Mutating a nanobody against a DUF2716 protein

A proline on a strand of the target lies at the heart of this binding site, with aromatic neighbours beside it and helices close by. The target is a DUF2716 domain-containing protein from Streptomycetaceae, and the binder is a nanobody. Every structure and outcome here is a computational prediction, and none comes from an assay.

Target sequence: MGEPRRPEESPLFAPFAELVRVAHAEPLLRQLYPWTGMWELHFSRCTEIRHTWDIPYIGTLGDGRYCVEGPCRTSPRIAETDNAQAAVTIVIDHLPPHCGPAFIGNAEELAAYERAQDSR

Starting nanobody: EVQLVESGGGLVQPGGSLRLSCAASGFSLGFDDMSWVRQAPGKGLEWIGRILMLGFPFYNPSLKSLVTISRDNSKNTLYLQMNSLRAEDTATYYCARDEFFTPGEADIWGQGTTVTVSS

Backbone model:
């Protein structure tokens, strides 16, 4: 018998599914490029690799709680909570200034676009 | 083995609608992030949208009024519904899965299905 991992068998499944549902209800997040991995929910302000890393992300803890991390992997943890809405609210409160709909392009192209907008 | 196979492309008249399918095998669609992208002749890739676990779609803001991404877990199939098609929607359409077992893991892509919008 092999070891196919079935996500629904993980104790992290139900909390993570709730997190995604709550985040999807937020218009400010629905306009961004979302990605997930290792039971974390991330948002990028651009659609192509390399993605931006300037929005905190939410991880799921083994006990059904959430952690808000980042935006950098080396940043101190921002919060822990047992409430998905609270975690999502923290992410929204930490969105970069003028965070608009996802930019079609990569992070370098977005940065160049933003510099051009600022210099005008 | 993990595979994605797109279907449903073809010739369609301007103003028409079309539903593309992406059949997955070797994994369950319900828990992976899945994207639709397209490439018009002579152009780069354009992201159409992504669907996260349990059917939560996020769209390219420029296309969100024209497309709907959905999935049927019983058929392990991802769909792209396109409406009000125009000539500029002529492209090869791909579905893709991101894998994040290890940072930098390569995406898994289908071979694509071609849509031609022409009278």
């Amino acid at each position: 018998m092999g070891e196919p991992r079935r996500p629904e068998e993980s104790p992290l499944f139900a909390p993570f599914a709730e997190l995604v549902r709550v985040a999807h209800a937020e218009p400010l997040l629905r306009q961004l490029y979302p990605w997930t991995g290792m039971w974390e929910l991330h948002f990028s302000r651009c659609t192509e690799i390399r993605h931006t890393w300037d929005i905190p992300y939410i991880g799921t803890l083994g006990d059904g709680r959430y952690c808000v991390e980042g935006p950098c992997r080396t940043s101190p943890r921002i919060a822990e909570t047992d409430n998905a809405q609270a975690a999502v609210t923290i992410v929204i409160d930490h969105l970069p200034p003028h965070c608009g709909p996802a930019f079609i392009g990569n992070a370098e192209e977005l940065a160049a676009y933003e510099r051009a907008q600022d210099s005008r | 083995e993990v595979q994605l196979v797109e279907s449903g492309g073809g010739l369609v008249q301007p103003g028409g609608s079309l539903r593309l399918s992406c059949a997955a095998s070797g994994f369950s669609l319900g828990f992976d992030d899945m994207s639709w992208v397209r490439q018009a002749p002579g152009k780069g890739l354009e992201w159409i949208g992504r669907i996260l676990m349990l059917g939560f779609p996020f769209y390219n803001p420029s296309l969100k009024s024209l497309v709907t991404i959905s999935r049927d877990n019983s058929k392990n199939t991802l769909y792209l519904q396109m409406n009000s098609l125009r000539a500029e929607d002529t492209a090869t359409y791909y579905c893709a899965r991101d894998e994040f077992f290890t940072p930098g893991e390569a995406d898994i892509w289908g071979q694509g299905t071609t849509v031609t919008v022409s009278s």

Residues are numbered sequentially along each chain, not by an antibody scheme. The proline is target Pro34, and the starting nanobody meets it with Arg50, Leu52 and Phe58, all in CDR2. Other CDR2 residues lie along the target's helical surface from Phe13 to His24, while CDR1, CDR3 and the framework add further contacts. Each mutation is made in the nanobody, on the running best, which at first is the starting design.

1. Problem: What does Phe56→Leu do in CDR2? Solution: The mutant ranks far worse than the running best. Binder Phe56 rests against target Val20, Arg21 and His24, whereas the leucine mutant has no reliably predicted placement. A flat ring probably covers this helical surface better than a shorter, branched side chain.

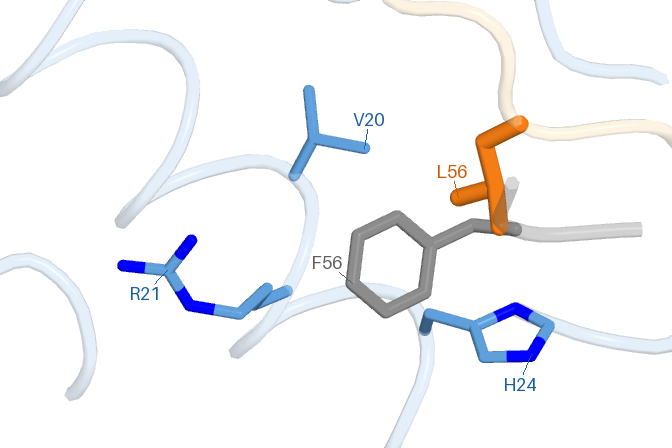
Phe56→Leu, with the old side chain gray, the new one orange and target Val20, Arg21 and His24 blue. Only one of the repeated predictions is pictured each time, with dashes for its possible hydrogen bonds; the description keeps to bonds found in a majority of the models.

2. Problem: How does Met53→Ile, also in CDR2, fare? Solution: It ranks about level with the running best and is not kept. Methionine touches target Phe13, Phe16, Ala17 and Val20, and isoleucine retains all but Ala17. This greasy patch seems to accept either hydrophobic shape.

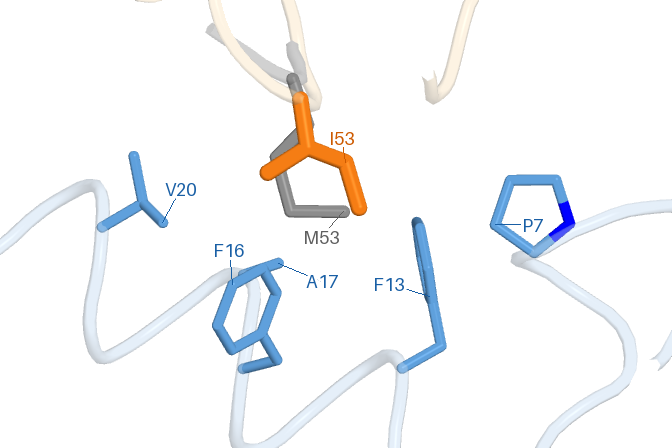
Met53→Ile beside target Phe13, Phe16, Ala17 and Val20.

3. Problem: What follows from Asp98→Tyr in CDR3? Solution: Predicted affinity decreases sharply. The aspartate only grazes target Tyr33, yet with tyrosine the nanobody cannot be placed with confidence. So slight a contact does not explain the loss.

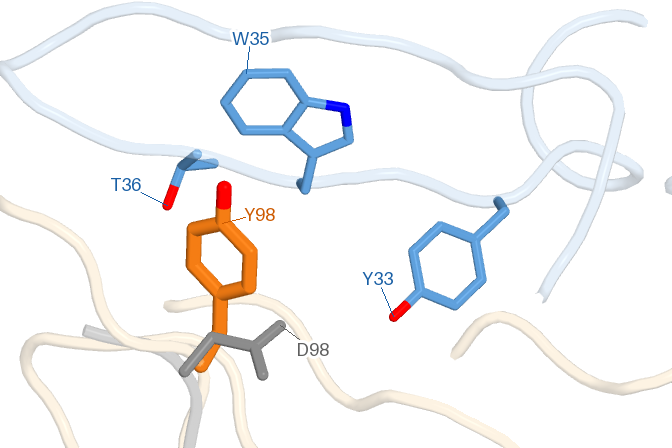
Asp98→Tyr overlaid on the earlier pose, near target Tyr33, Trp35 and Thr36.

4. Problem: How does the small, polar side chain of Phe56→Ser compare? Solution: The mutant scores far below the running best. The ring that lies on target Val20, Arg21 and His24 is gone, and no dependable pose emerges. Serine presumably offers too little nonpolar surface to replace it.

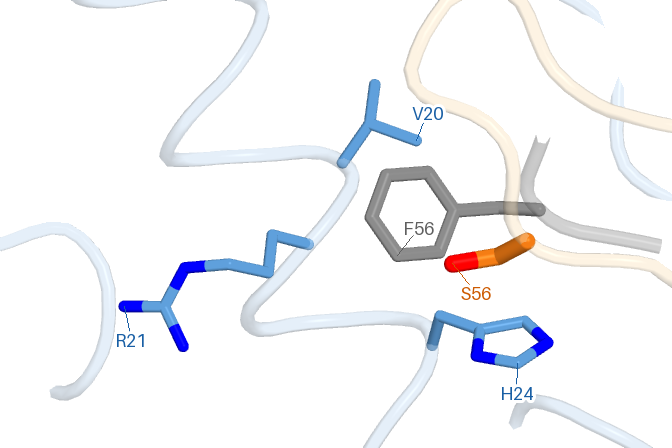
Phe56→Ser on the earlier pose, with target Val20, Arg21 and His24.

5. Problem: What about Asp98→Glu, which keeps the charge and adds a methylene group? Solution: It is predicted to impair binding severely. The modelled arrangement becomes uncertain, although the aspartate merely brushes target Tyr33. Negative charge alone is apparently not enough, and its exact position may matter.

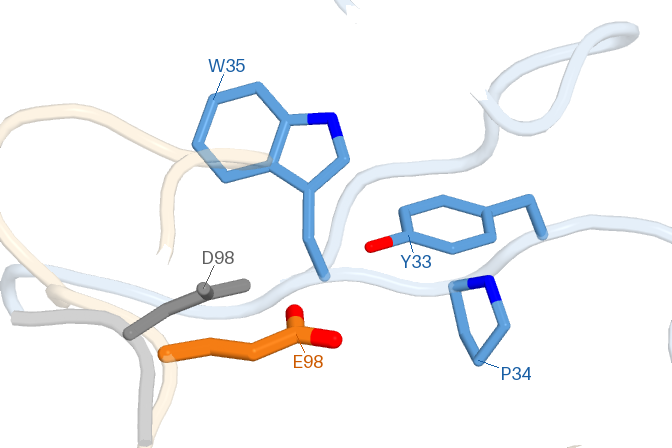
Asp98→Glu on the earlier pose, with target Tyr33, Pro34 and Trp35.

6. Problem: What comes of Leu54→Trp in CDR2? Solution: The mutant ranks worse. Tryptophan touches target Phe13 and Ala17 just as leucine does, while neighbouring binder Met53 loses its contact with Ala17. The extra bulk finds no new partner and may crowd the loop.

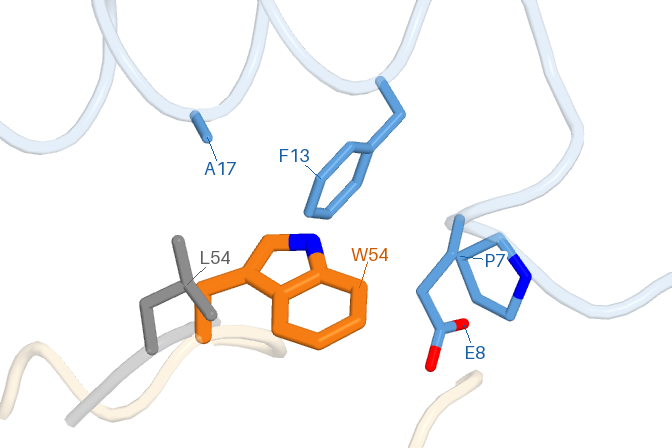
Leu54→Trp near target Pro7, Glu8, Phe13 and Ala17.

7. Problem: Where does the shorter, neutral Asp98→Ser rank? Solution: It ranks far worse than the running best. A marginal contact with target Tyr33 gives way to a complex with no trustworthy geometry. Because serine is small, crowding is unlikely to be the common cause of the losses here.

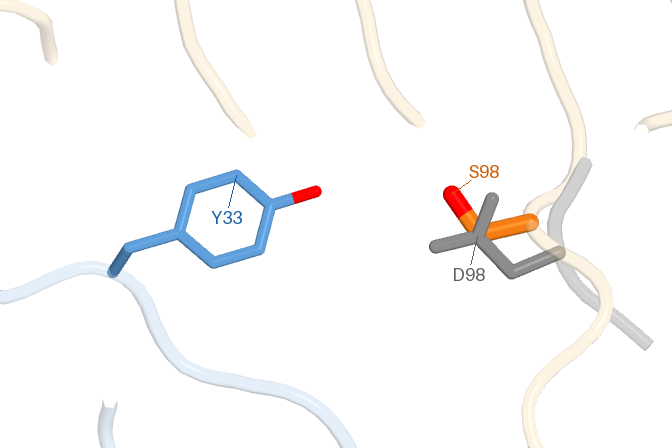
Asp98→Ser superimposed on the earlier pose, beside target Tyr33.

8. Problem: How does the complex respond to Met53→Gly? Solution: The mutation is predicted to destabilize it. Methionine's packing against target Phe13, Phe16, Ala17 and Val20 disappears, and glycine makes no lasting contact. Together with the isoleucine result, this suggests that hydrophobic bulk matters here more than exact shape.

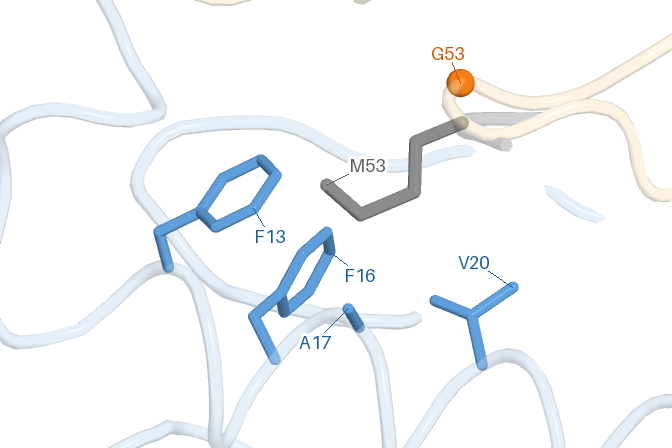
Met53→Gly facing target Phe13, Phe16, Ala17 and Val20.

9. Problem: What is the effect of Phe31→Thr in CDR1? Solution: Predicted affinity is essentially unchanged, and the running best keeps phenylalanine. The ring contacts target Pro7 and Phe13, whereas threonine reaches only Pro7. The ring's contact with Phe13 therefore seems to contribute little.

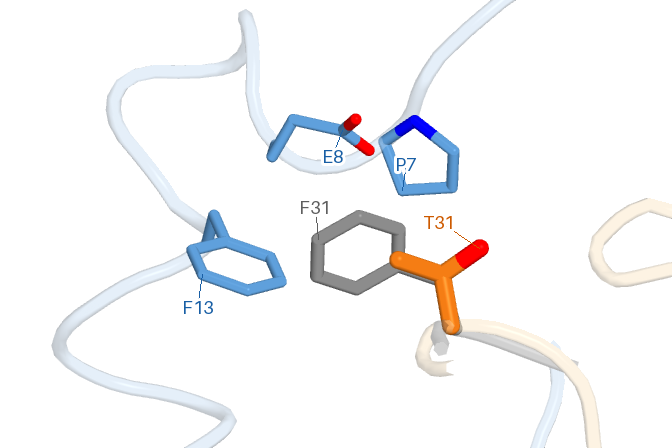
Phe31→Thr with target Pro7, Glu8 and Phe13.

10. Problem: What happens with Phe58→Leu in CDR2? Solution: The mutant scores far below the running best. Phenylalanine nestles among target His24, Leu29, Arg30, Pro34 and Phe43, but with leucine the nanobody finds no convincing position. Leucine is still hydrophobic, so the likely problem is that it lacks the breadth and flat face to span this pocket.

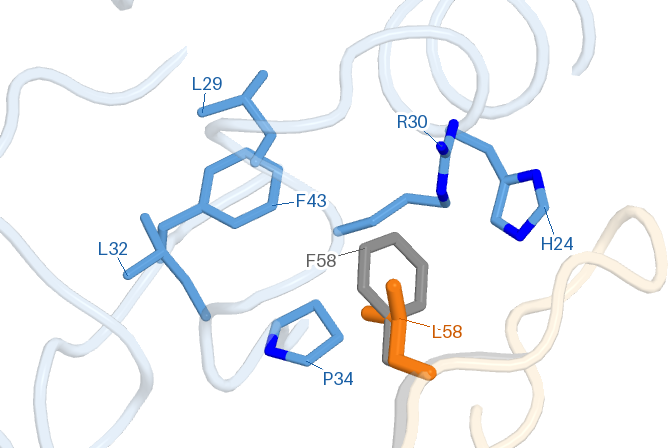
Phe58→Leu laid onto the earlier pose, among target His24, Leu29, Arg30, Pro34 and Phe43.

11. Problem: How does Asp98→Asn, an amide in place of the acid, turn out? Solution: Predicted affinity decreases steeply. Aspartate's light touch on target Tyr33 again gives way to an unreliable pose. Asparagine has nearly the same shape and glutamate the same charge, so the position seems to need both at once. The aspartate may help hold CDR3 in shape, though its target contacts cannot show that.

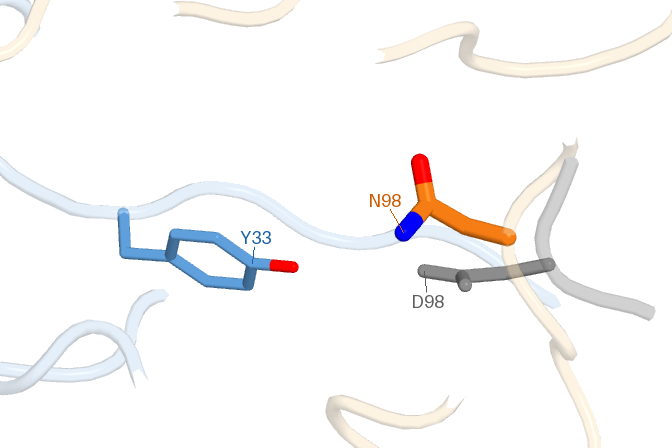
Asp98→Asn on the earlier pose, next to target Tyr33.

12. Problem: What does Leu52→Asn in CDR2 bring? Solution: It is predicted to destabilize the complex greatly. Leucine lies against target Val20, Pro34 and Thr36, bridging helix and strand, and the mutant's placement is left in doubt. Asparagine is similar in size, but burying its polar amide on this largely nonpolar surface probably costs hydrogen bonds to water that the target cannot repay.

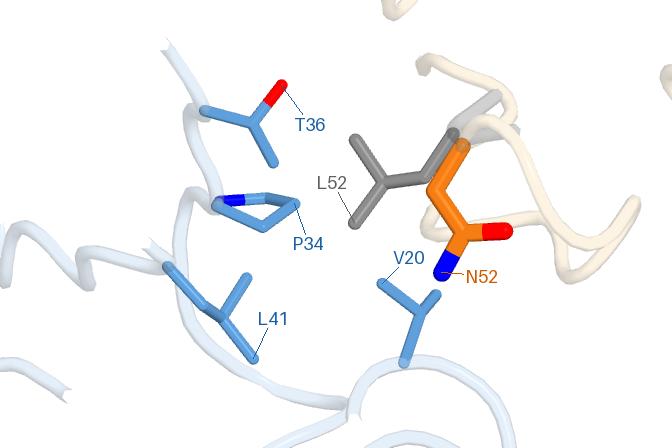
Leu52→Asn overlaid on the earlier pose, with target Val20, Pro34, Thr36 and Leu41.

13. Problem: Where does Gly30→Ser in CDR1 land? Solution: The mutant ranks better and becomes the running best. Neither glycine nor serine holds a consistent contact with the target in this comparison, so the contacts do not explain the gain. Serine allows fewer backbone conformations than glycine and may steady the loop.

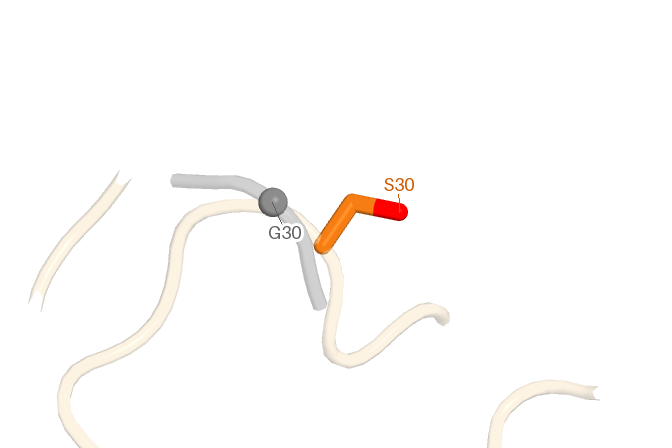
Gly30→Ser, with no target residue near enough to be drawn.

14. Problem: With Ser30 in place, what does Phe58→Asp do? Solution: It ranks far worse. The ring's packing against target His24, Leu29, Arg30, Pro34 and Phe43 is given up, and no credible pose results. Despite the nearby arginine, a short, charged side chain seems ill suited to a pocket that even leucine appears unable to fill.

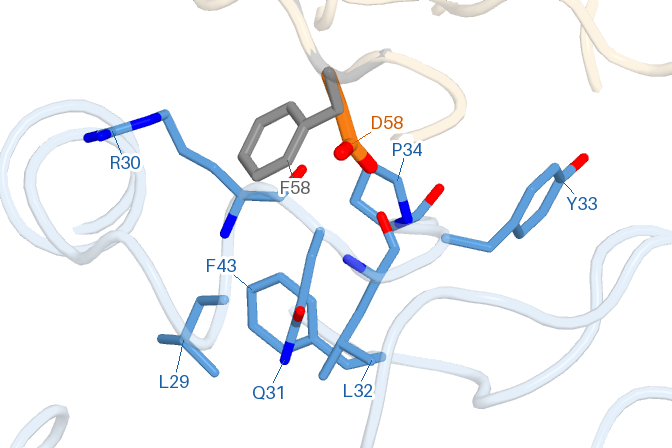
Phe58→Asp on the earlier pose, near target Leu29, Arg30, Pro34 and Phe43.

15. Problem: How does the flexible side chain of Phe56→Met fare? Solution: The mutant scores below the running best. Methionine reaches the same target residues as phenylalanine, Val20, Arg21 and His24, and binder Arg50 gains some packing on target Pro34. Its length may explain why it holds a pose where leucine and serine do not, but a rigid ring still seems the better match.

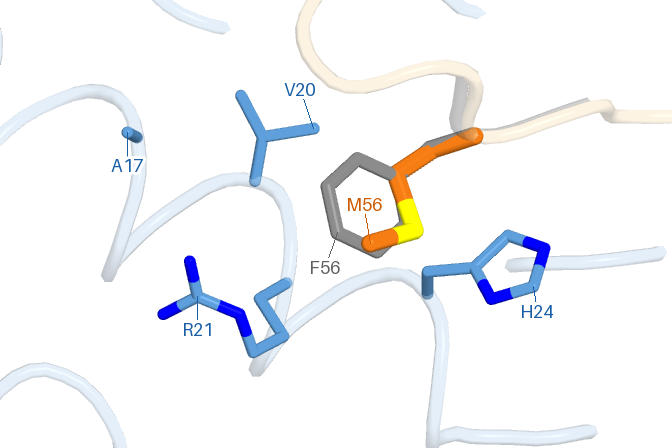
Phe56→Met alongside target Ala17, Val20, Arg21 and His24.

16. Problem: What results from Leu54→Val, which removes one carbon? Solution: Predicted affinity increases, and valine joins Ser30 in the running best. Leucine touches target Phe13 and Ala17, while valine adds Phe16 and Val20. Nearby contacts shift as well. Binder Met53 leaves target Phe13 and Ala17, binder Phe31 trades target Phe13 for Arg5 and Arg6, and binder Arg50 gains packing on target Pro34. Given the loss with tryptophan, a compact side chain probably lets this part of the loop settle closer to the helix.

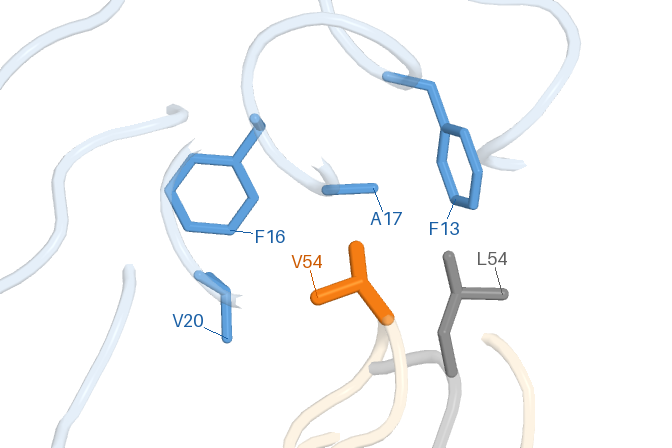
Leu54→Val against target Phe13, Phe16, Ala17 and Val20.

17. Problem: What is the outcome of Phe58→Trp? Solution: It is predicted to improve binding and is carried forward. Tryptophan keeps phenylalanine's contacts with target His24, Arg30, Pro34 and Phe43, extends to Val20 and Ala23, and hydrogen-bonds to the backbone of Arg30 and Leu32. Binder Trp47 also picks up target Pro34. In exchange, binder Pro57 loses its backbone hydrogen bond to target His24, and binder Pro61 leaves target Pro101. The larger indole ring likely fills the pocket more fully, and its NH supplies a hydrogen-bond donor that phenylalanine's ring lacks.

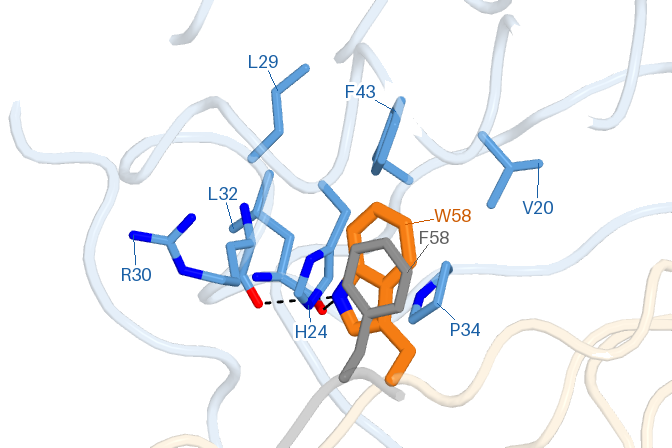
Phe58→Trp among target Val20, His24, Arg30, Leu32, Pro34 and Phe43.

18. Problem: How does Thr102→Gly in CDR3 compare? Solution: The mutant ranks worse than the running best. Threonine has no persistent target contact, and glycine only skims target Trp35 and Thr36. Elsewhere, binder Trp58 swaps its hydrogen bonds to the backbone of target Arg30 and Leu32 for one to that of Leu29, and binder Trp47 loses target Pro34. Binder Pro57 regains its bond to target His24, and binder Phe101 meets target Met38. A more flexible CDR3 may shift how the whole nanobody sits, at a cost that the new contacts do not cover.

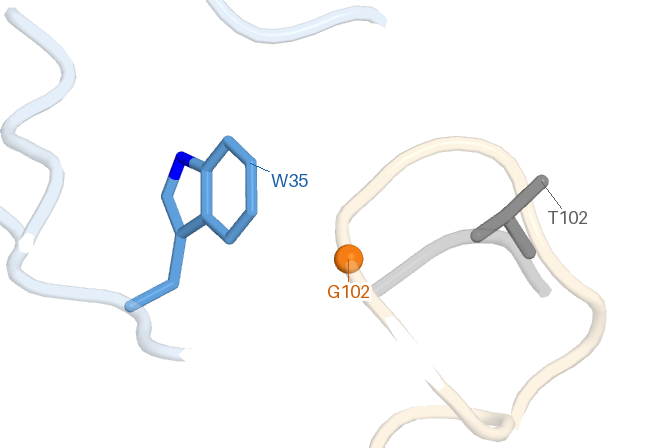
Thr102→Gly near target Trp35.

19. Problem: What does the charge reversal Arg50→Glu do in CDR2? Solution: It is predicted to impair binding greatly. Arginine lies against target Tyr33 and Pro34 and hydrogen-bonds to Tyr33 and to the backbone of Pro34. Glutamate keeps only the packing on Pro34, and binder Trp47 loses its own contact with that proline. A carboxylate cannot donate a hydrogen bond to a backbone carbonyl, which, along with the shorter reach, probably accounts for much of the loss.

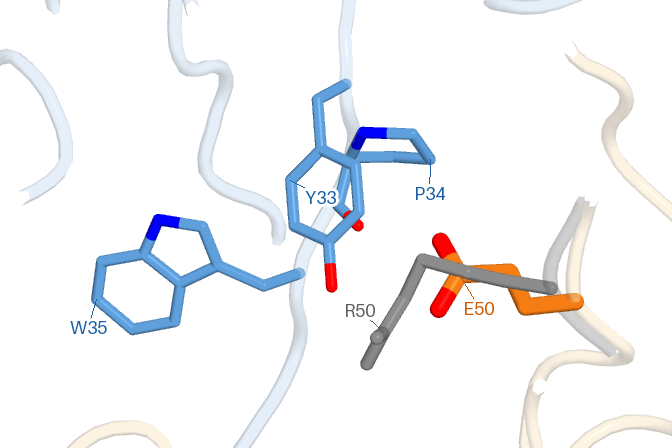
Arg50→Glu beside target Tyr33, Pro34 and Trp35.

The best design overall is Gly30→Ser + Leu54→Val + Phe58→Trp. It ranks far better than the starting nanobody, and its interface is predicted with confidence.

Final nanobody: EVQLVESGGGLVQPGGSLRLSCAASGFSLSFDDMSWVRQAPGKGLEWIGRILMVGFPWYNPSLKSLVTISRDNSKNTLYLQMNSLRAEDTATYYCARDEFFTPGEADIWGQGTTVTVSS

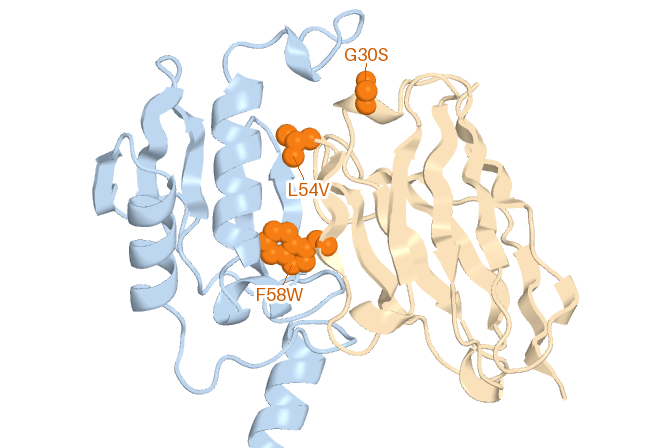
The final complex, with the target pale blue, the nanobody pale orange and the side chains that differ from the start as orange spheres.

Against this target, the predictions favor an interface carried by CDR2. Binder position 58 does best with a large aromatic ring, especially tryptophan, which can both pack beside target Pro34 and hydrogen-bond to the nearby backbone. Arginine at 50 supplies hydrogen bonds to target Tyr33 and Pro34, and hydrophobic leucine at 52 links that strand to the helix. Along the helical surface, the preferred binder residues are phenylalanine at 56, compact valine at 54 and a hydrophobic side chain such as methionine or isoleucine at 53.

Outside CDR2, the predictions favor serine at binder position 30, aspartate at 98 and threonine at 102, perhaps for loop shape, although Ser30 does touch target Pro7 in the final model. Position 31 tolerates threonine in the starting design. Binder Asp33 hydrogen-bonds to target Thr36 and binder Trp47 lies against target Tyr33, but neither is tested by mutation. The changes to avoid, as modelled, are removing the ring at 56 or 58, reversing the charge at 50, making 52 polar, adding bulk at 54, placing glycine at 53 or 102, and replacing Asp98, even with a close relative.